The target is a halobacterial output domain-containing protein from Halobacteria, possibly just one domain of it: MATKRMGTSERIVRTVATEADSDPVELPPLYDAIDPDALDALVDRMSNGTVSFAYAGYEVTVRSDESIDLDERSMDGSASEVAVSGD

The starting binder is a 118-residue nanobody: EVQLQESGGGLVQAGGSLRLSCAASGSISEFSEVGWYRQAPGKQREVVAVISTDAGPIYVDSVKGRFTISRDNAKNTVYLQMNSLKPEDTAVYYCNVYDLDGDEPEEWGKGTLVTVSS

This is the structural model for those sequences.
Amino acid sequence: MATKRMGTSERIVRTVATEADSDPVELPPLYDAIDPDALDALVDRMSNGTVSFAYAGYEVTVRSDESIDLDERSMDGSASEVAVSGD
Amino acid sequence: EVQLQESGGGLVQAGGSLRLSCAASGSISEFSEVGWYRQAPGKQREVVAVISTDAGPIYVDSVKGRFTISRDNAKNTVYLQMNSLKPEDTAVYYCNVYDLDGDEPEEWGKGTLVTVSS
Repeated sequence: MATKRMGTSERIVRTVATEADSDPVELPPLYDAIDPDALDALVDRMSNGTVSFAYAGYEVTVRSDESIDLDERSMDGSASEVAVSGD
Repeated sequence: EVQLQESGGGLVQAGGSLRLSCAASGSISEFSEVGWYRQAPGKQREVVAVISTDAGPIYVDSVKGRFTISRDNAKNTVYLQMNSLKPEDTAVYYCNVYDLDGDEPEEWGKGTLVTVSS
């Protein structure tokens, strides 16, 4: 399916980039935190539950419906640091 | 045509531990990924842990920190160490290849029943 080719892992990088007000190419490689291909396949097959991991200063949680939540620990220090521009 | 066979299930009290084994009939190194799956009564079979040749294992959050998947290529065996078991872990556990393209394996073993009593 076309949506699987974009994959949850690609969506994670984009979601984090948006939240951090950053260019995706400037984020750390996702594979340093988690195997993207295995993650995508696992999420695709989850009927219930979540998988979570640390990436780029966030705790990333992916749900069985492929939704992505970020935990920004004290509003993410980076976002606070750049609050002047990103606010 | 590598076959995978599960063993090690049993009845255990909550908080207890079990170690499941997944023995391969051929070289397990021919599989890039192997998954442990479980099926509770009335539920779909779902993956709980995946181990690959080149990357660290992945776990669903419901078992993360309690379950450890490991691979012994010399014994052609994948293990699932289950600690701090909860009644909701009760299920038949299966191992099989984990196809990154989303295709389900055609063949499944009998599985091994894990029952966690409160």

The site centers on the target's helix from Asp37 to Arg45, flanking loop residues such as Ile34 and Asp35, and a strand from Thr50 to Phe53. At the start, the nanobody's CDR2 loop meets a hydrophobic patch, CDR3 lies along the helix, and framework residues Asp61 and Lys64 hydrogen-bond to the strand. Numbering runs sequentially along each chain, without an antibody scheme. All structures and binding effects here, however plausible, are computed rather than measured.

## Variant 1: positions 52 and 103

Replacing serine 52 with alanine in CDR2 and aspartate 103 with proline in CDR3 leaves predicted affinity about level. Both serine and alanine only brush the target's Asp35. Proline gives up a backbone hydrogen bond to the target's Arg45, apparently at little net cost. The starting design remains the current lead.

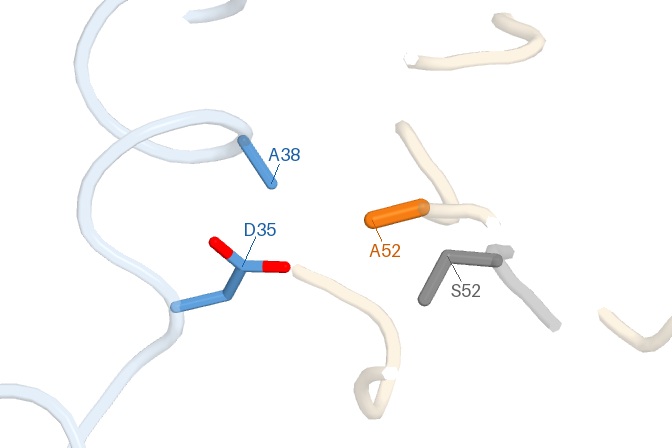
Serine 52 to alanine near the target's Asp35 and Ala38, with the old side chain gray, the new one orange and target residues blue. These views use one predicted model apiece and draw its polar contacts as dashes; the text follows the consensus of the predictions, so the two can differ.

## Variant 2: position 58

With isoleucine 58 to valine in CDR2, predicted affinity rises sharply. Valine, one carbon smaller, touches the same target residues: Ile34, Ala38, Leu39 and Leu42. Meanwhile the binder's Val47 gains contact with the target's Arg45, and its Val50 with Ala38 and Leu42, although some hydrogen bonds elsewhere disappear. The smaller side chain may let the surfaces settle closer. This becomes the current lead.

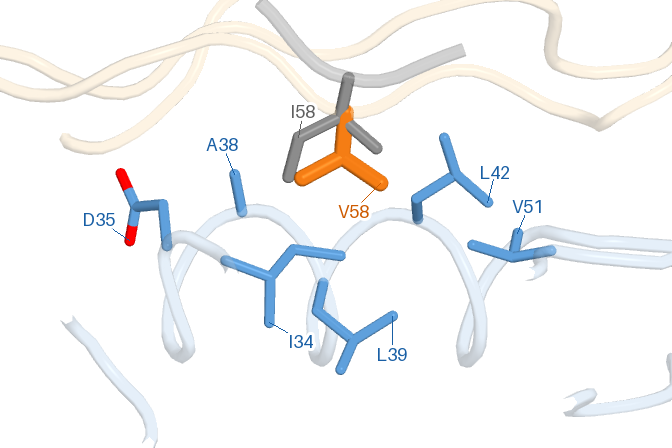
Isoleucine 58 to valine among the target's Ile34, Ala38, Leu39 and Leu42.

## Variant 3: positions 52 and 104

Serine 52 to tyrosine, with glutamate 104 to arginine in CDR3, is disfavored by the calculation. In the current lead, Ser52 hydrogen-bonds to the target's Asp35 and Glu104 forms a salt bridge with its Arg45. Both interactions vanish. Tyrosine instead rests against the target's Asp37 and Ala38, and the binder's Glu106 takes over the salt bridge, apparently without making up the loss.

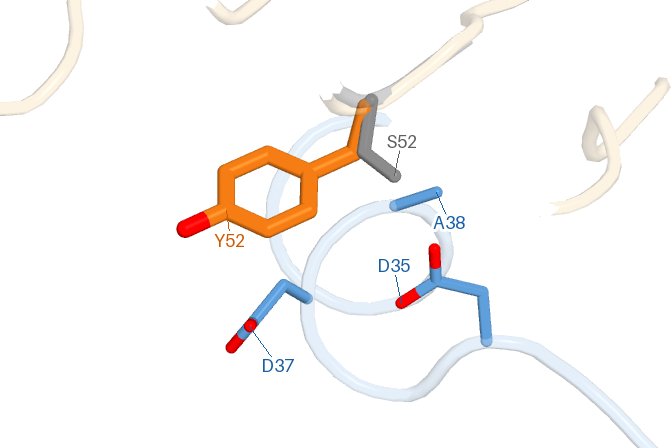
Serine 52 to tyrosine beside the target's Asp35, Asp37 and Ala38.

## Variant 4: positions 33 and 59

Glutamate 33 to leucine in CDR1 and tyrosine 59 to lysine in CDR2 are together predicted to impair binding severely. Glu33 lies against the target's Ala41, while Tyr59 grazes its Leu42 and Val51. The variant cannot be placed reliably on the target, so there are no new contacts to interpret.

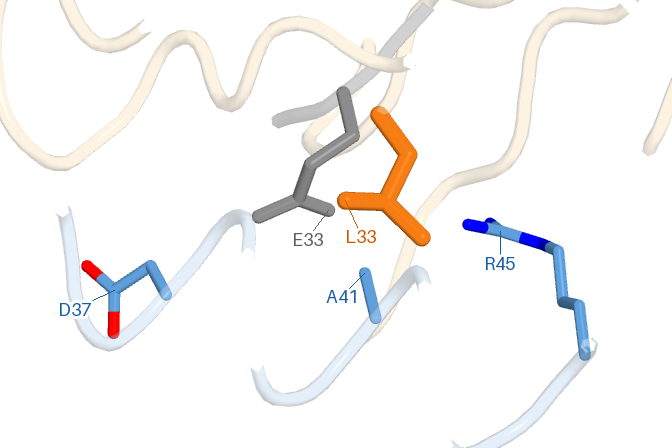
Glutamate 33 to leucine, laid onto the earlier pose near the target's Asp37, Ala41 and Arg45.

## Variant 5: positions 57 and 100

The calculation favors proline 57 to alanine in CDR2 combined with leucine 100 to alanine in CDR3. Neither original residue holds a lasting contact in the current lead. Ala57 now skims the target's Asp35, which the binder's Ala55 stops pressing against. These small shifts do not explain the gain, though removing proline may relax the loop. Both replacements are carried forward.

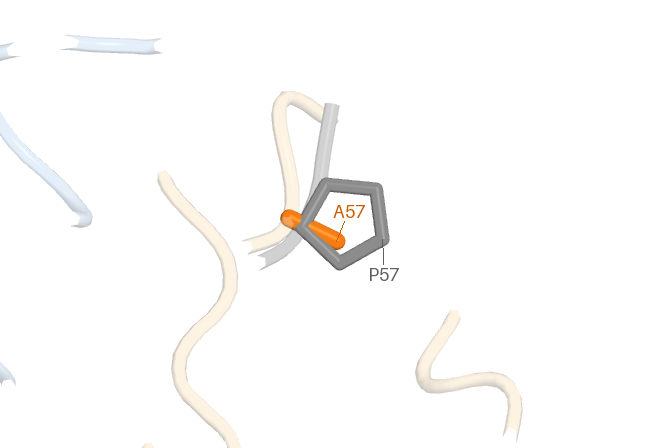
Proline 57 to alanine, with no target residue close enough to draw.

## Variant 6: positions 30 and 102

Glutamate 30 to arginine in CDR1, paired with glycine 102 to phenylalanine in CDR3, is predicted to boost binding. Position 30 stays out of contact, while Phe102 gains a hydrogen bond to the target's Arg45 through its backbone. Replacing flexible glycine may steady the loop, and arginine may suit the acidic target from a distance, but their contributions cannot be separated. Both join the current lead.

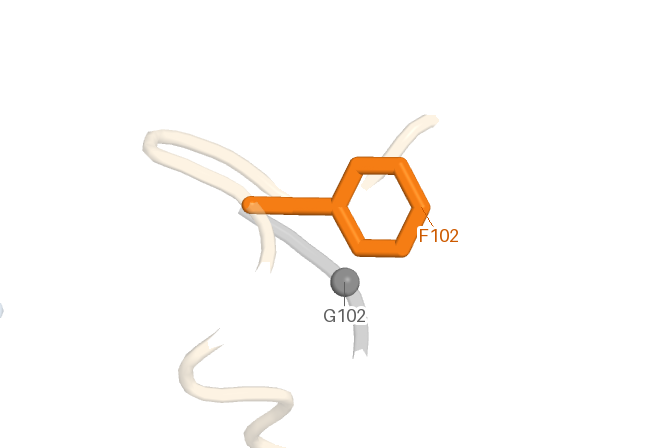
Glycine 102 to phenylalanine, with no target residue within drawing range.

## Variant 7: positions 32 and 33

Predicted affinity falls steeply with serine 32 to glycine and glutamate 33 to arginine, both in CDR1. Position 32 makes no stable contact either way. Glu33 lies against the target's Ala41 and Asp37, despite sharing the latter's charge. Arginine turns that apparent repulsion into a salt bridge but loses the packing, and the binder's Asp99 loses its backbone hydrogen bond to the target's Arg45.

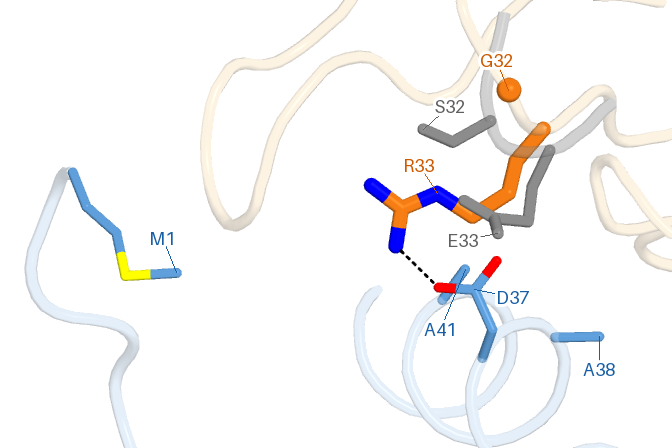
Glutamate 33 to arginine and serine 32 to glycine near the target's Asp37, Ala38 and Ala41.

## Variant 8: positions 50 and 102

Valine 50 to proline in CDR2, with phenylalanine 102 to tyrosine, is strongly disfavored by the calculation. Val50 covers the target's Ala38, Ala41 and Leu42, and Phe102's backbone bonds to its Arg45. No dependable arrangement emerges for the variant. Proline, which restricts the backbone, is the likelier culprit, though neither replacement is tested alone.

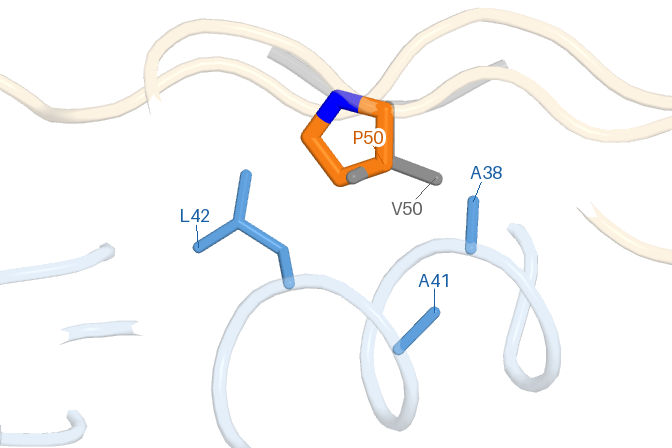
Valine 50 to proline, laid onto the earlier pose beside the target's Ala38, Ala41 and Leu42.

## Variant 9: position 99

Aspartate 99 to asparagine in CDR3 is predicted to diminish binding. The side chain keeps its size but loses its charge, and binder positions 99 and 102 both lose their backbone hydrogen bonds to the target's Arg45. A new salt bridge from the binder's Glu106 to that arginine does not appear to compensate.

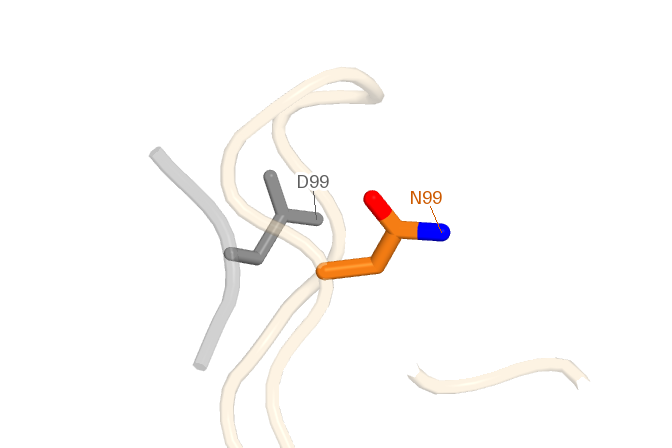
Aspartate 99 to asparagine, with no target residue near enough to show.

## Variant 10: positions 33 and 100

When glutamate 33 to arginine accompanies alanine 100 to glutamine, predicted affinity falls. Arg33 again forms a salt bridge with the target's Asp37, this time keeping contact with Ala41, while Gln100 finds no partner. The binder's Asp99 and Phe102 both release the target's Arg45, suggesting that a local gain can cost more elsewhere.

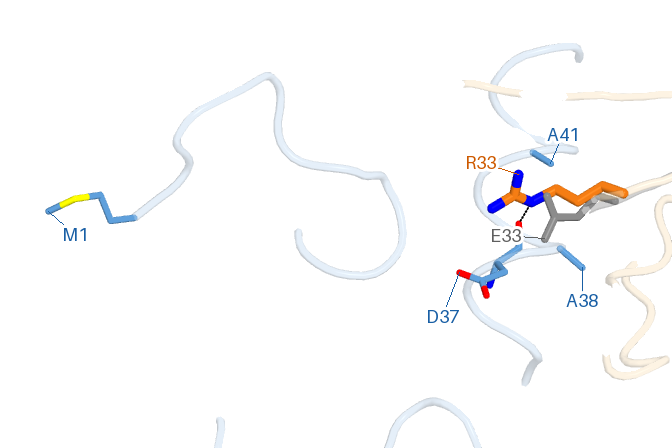
Glutamate 33 to arginine facing the target's Asp37, Ala38 and Ala41.

## Variant 11: position 99

Aspartate 99 to glycine is predicted to impair binding. The same backbone bonds to the target's Arg45 disappear as with asparagine, and the binder's Tyr98 lets go of the target's Asp44. Although Asp99 makes its contact through the backbone, its side chain probably helps hold CDR3 in shape.

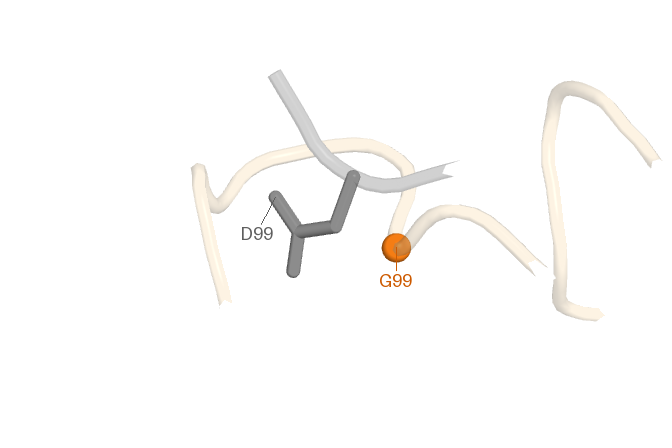
Aspartate 99 to glycine, with no target residue close enough to appear.

## Variant 12: position 32

On its own, serine 32 to glycine leaves predicted affinity essentially unchanged, and is not kept. Neither residue engages the target. This points to Arg33, alone or in combination with the glycine, as the source of the loss in variant 7.

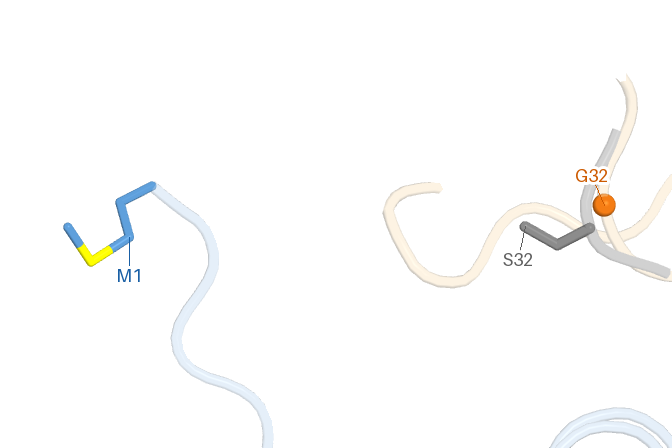
Serine 32 to glycine near the target's Met1.

## Variant 13: position 100

Alanine 100 to methionine is neither favored nor disfavored by the calculation. The longer side chain, like the short one, makes no lasting contact with the target. Alanine stays.

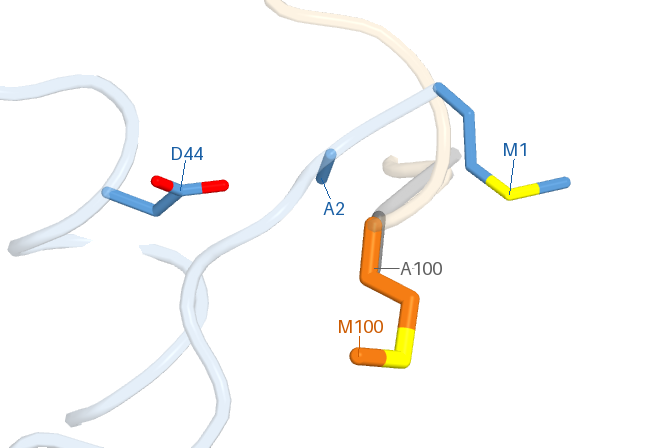
Alanine 100 to methionine near the target's Met1, Ala2 and Asp44.

## Variant 14: position 33

Glutamate 33 to phenylalanine is predicted to diminish binding greatly. The ring removes the like-charge pairing with the target's Asp37 and adds Ala38 to its contacts with Asp37 and Ala41. However, the binder's Val50 loses the target's Ala41, and its Tyr98 loses Asp44. As with arginine, a larger side chain may be disturbing the fit along the helix.

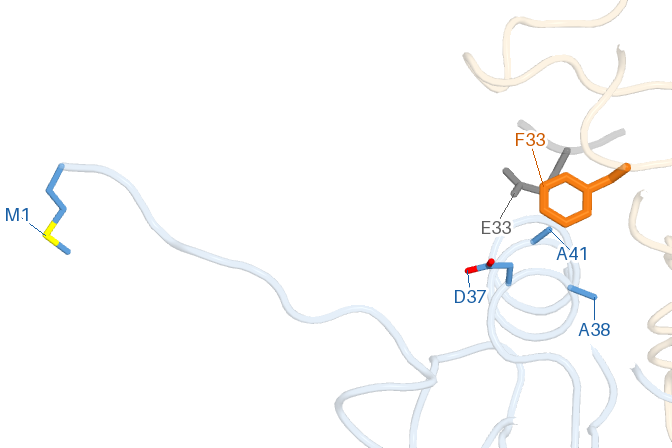
Glutamate 33 to phenylalanine against the target's Asp37, Ala38 and Ala41.

## Variant 15: positions 50 and 98

A large fall in predicted affinity follows valine 50 to threonine with tyrosine 98 to tryptophan in CDR3. Threonine trades packing against the target's Ala38 for a hydrogen bond to its backbone, bringing a polar group into a hydrophobic patch. Tyr98 touches the target's Ala41, Asp44 and Arg45 and hydrogen-bonds to Asp44, whereas tryptophan retains only Arg45. The backbone bonds from the binder's Asp99 and Phe102 also go. Either replacement could be responsible.

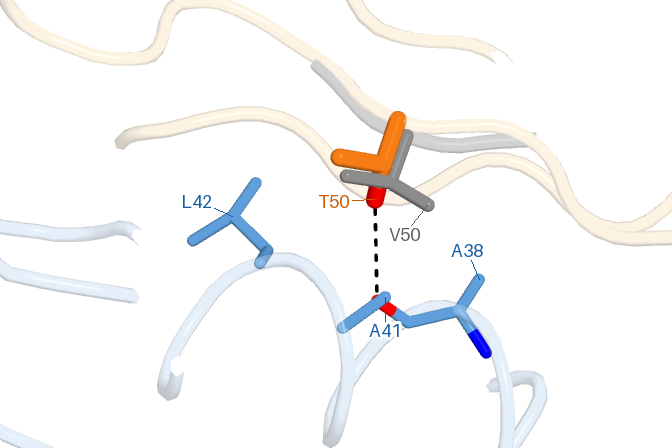
Valine 50 to threonine beside the target's Ala38, Ala41 and Leu42.

## Variant 16: positions 56 and 104

The calculation disfavors glycine 56 to tyrosine in CDR2 together with glutamate 104 to glutamine. Tyrosine leans on the target's Asp35, which glycine only skirts, but the binder's Glu33 loses its packing against the target's Asp37. Position 104 remains at the fringe of the target's Arg45. The contacts offer no clear explanation.

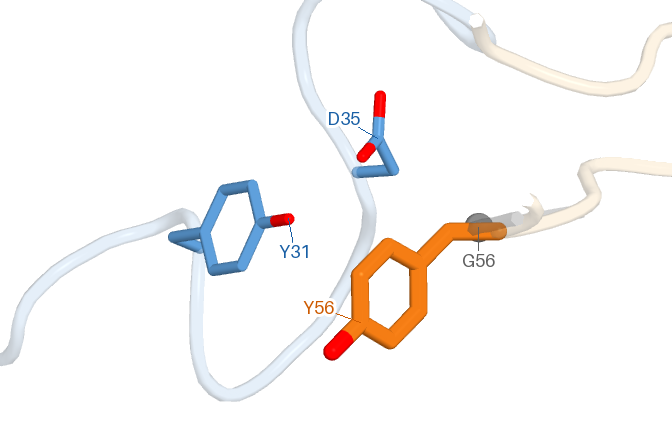
Glycine 56 to tyrosine near the target's Tyr31 and Asp35.

## Variant 17: positions 59 and 101

Tyrosine 59 to tryptophan plus aspartate 101 to phenylalanine in CDR3 is predicted to impair binding heavily. Tyr59 only grazes the target and Asp101 has no regular partner, yet the modelled complex becomes uncertain. The original contacts do not account for this.

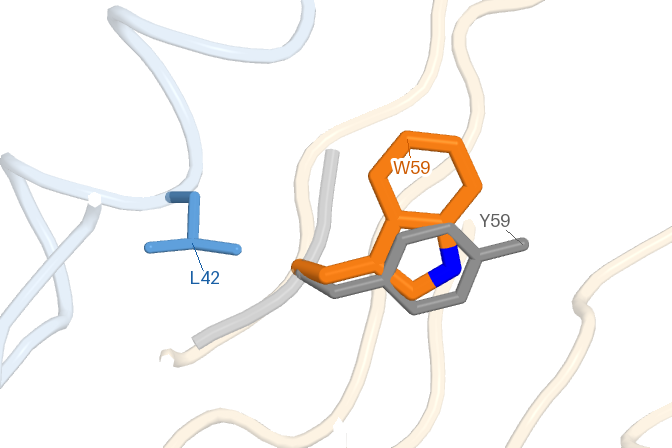
Tyrosine 59 to tryptophan, laid onto the earlier pose near the target's Leu42.

## Variant 18: positions 56 and 59

With glycine 56 to alanine and tyrosine 59 to lysine, predicted affinity falls sharply. Both original residues touch the target only lightly, but again no reliable placement is found. Every variant replacing Tyr59 behaves this way, so it may support the binding surface beside Val58 and Val60, although it is never replaced alone.

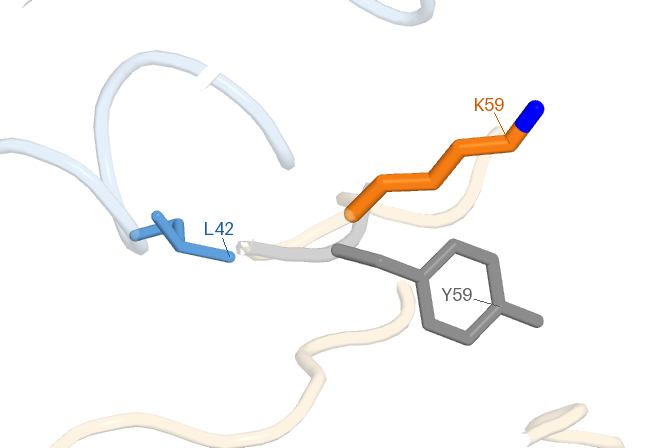
Tyrosine 59 to lysine, laid onto the earlier pose beside the target's Leu42.

## The final design and the target's preferences

The best design overall is variant 6, which carries glutamate 30 to arginine, proline 57 to alanine, isoleucine 58 to valine, leucine 100 to alanine and glycine 102 to phenylalanine. It is strongly favored over the start by the calculation, and its interface is confidently predicted.

Its sequence is: EVQLQESGGGLVQAGGSLRLSCAASGSISRFSEVGWYRQAPGKQREVVAVISTDAGAVYVDSVKGRFTISRDNAKNTVYLQMNSLKPEDTAVYYCNVYDADFDEPEEWGKGTLVTVSS

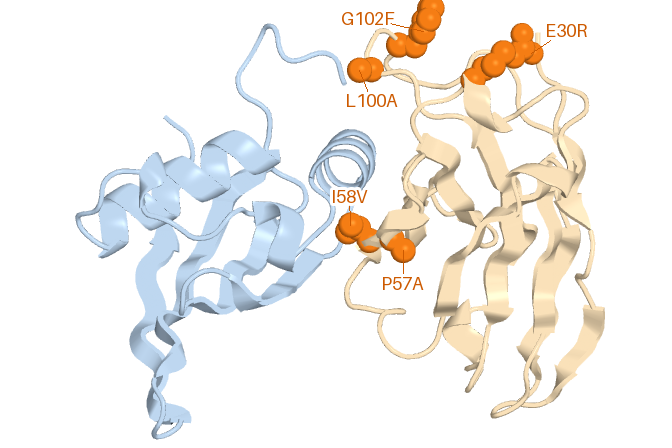
The whole final complex, with the target pale blue, the binder pale orange and side chains that differ from the start as orange spheres.

The predictions favor compact hydrophobic side chains over the target's Ile34, Ala38, Leu39 and Leu42, supplied by the binder's Val47, Val50, Val58 and Val60. Valine at 58 is the only gain traced to a single replacement. At the helix's far end, they favor the binder's Tyr98 bonding to the target's Asp44, and a CDR3 that offers Arg45 the backbones of Asp99 and Phe102. The binder's Ser52 bonds to the target's Asp35, while its Asp61 and Lys64 hold the target's strand, though these last two are untested.

The predictions also favor keeping the binder's Glu33, despite the neighboring negative charge, along with Asp99 and, less certainly, Gly56 and Tyr59. Positions 32 and 100 tolerate some change. On this evidence, avoid bulky residues at 33, proline or polar residues at 50 (tested only in pairs), and any new contact that comes at the expense of CDR3's hold on the target's Asp44 and Arg45.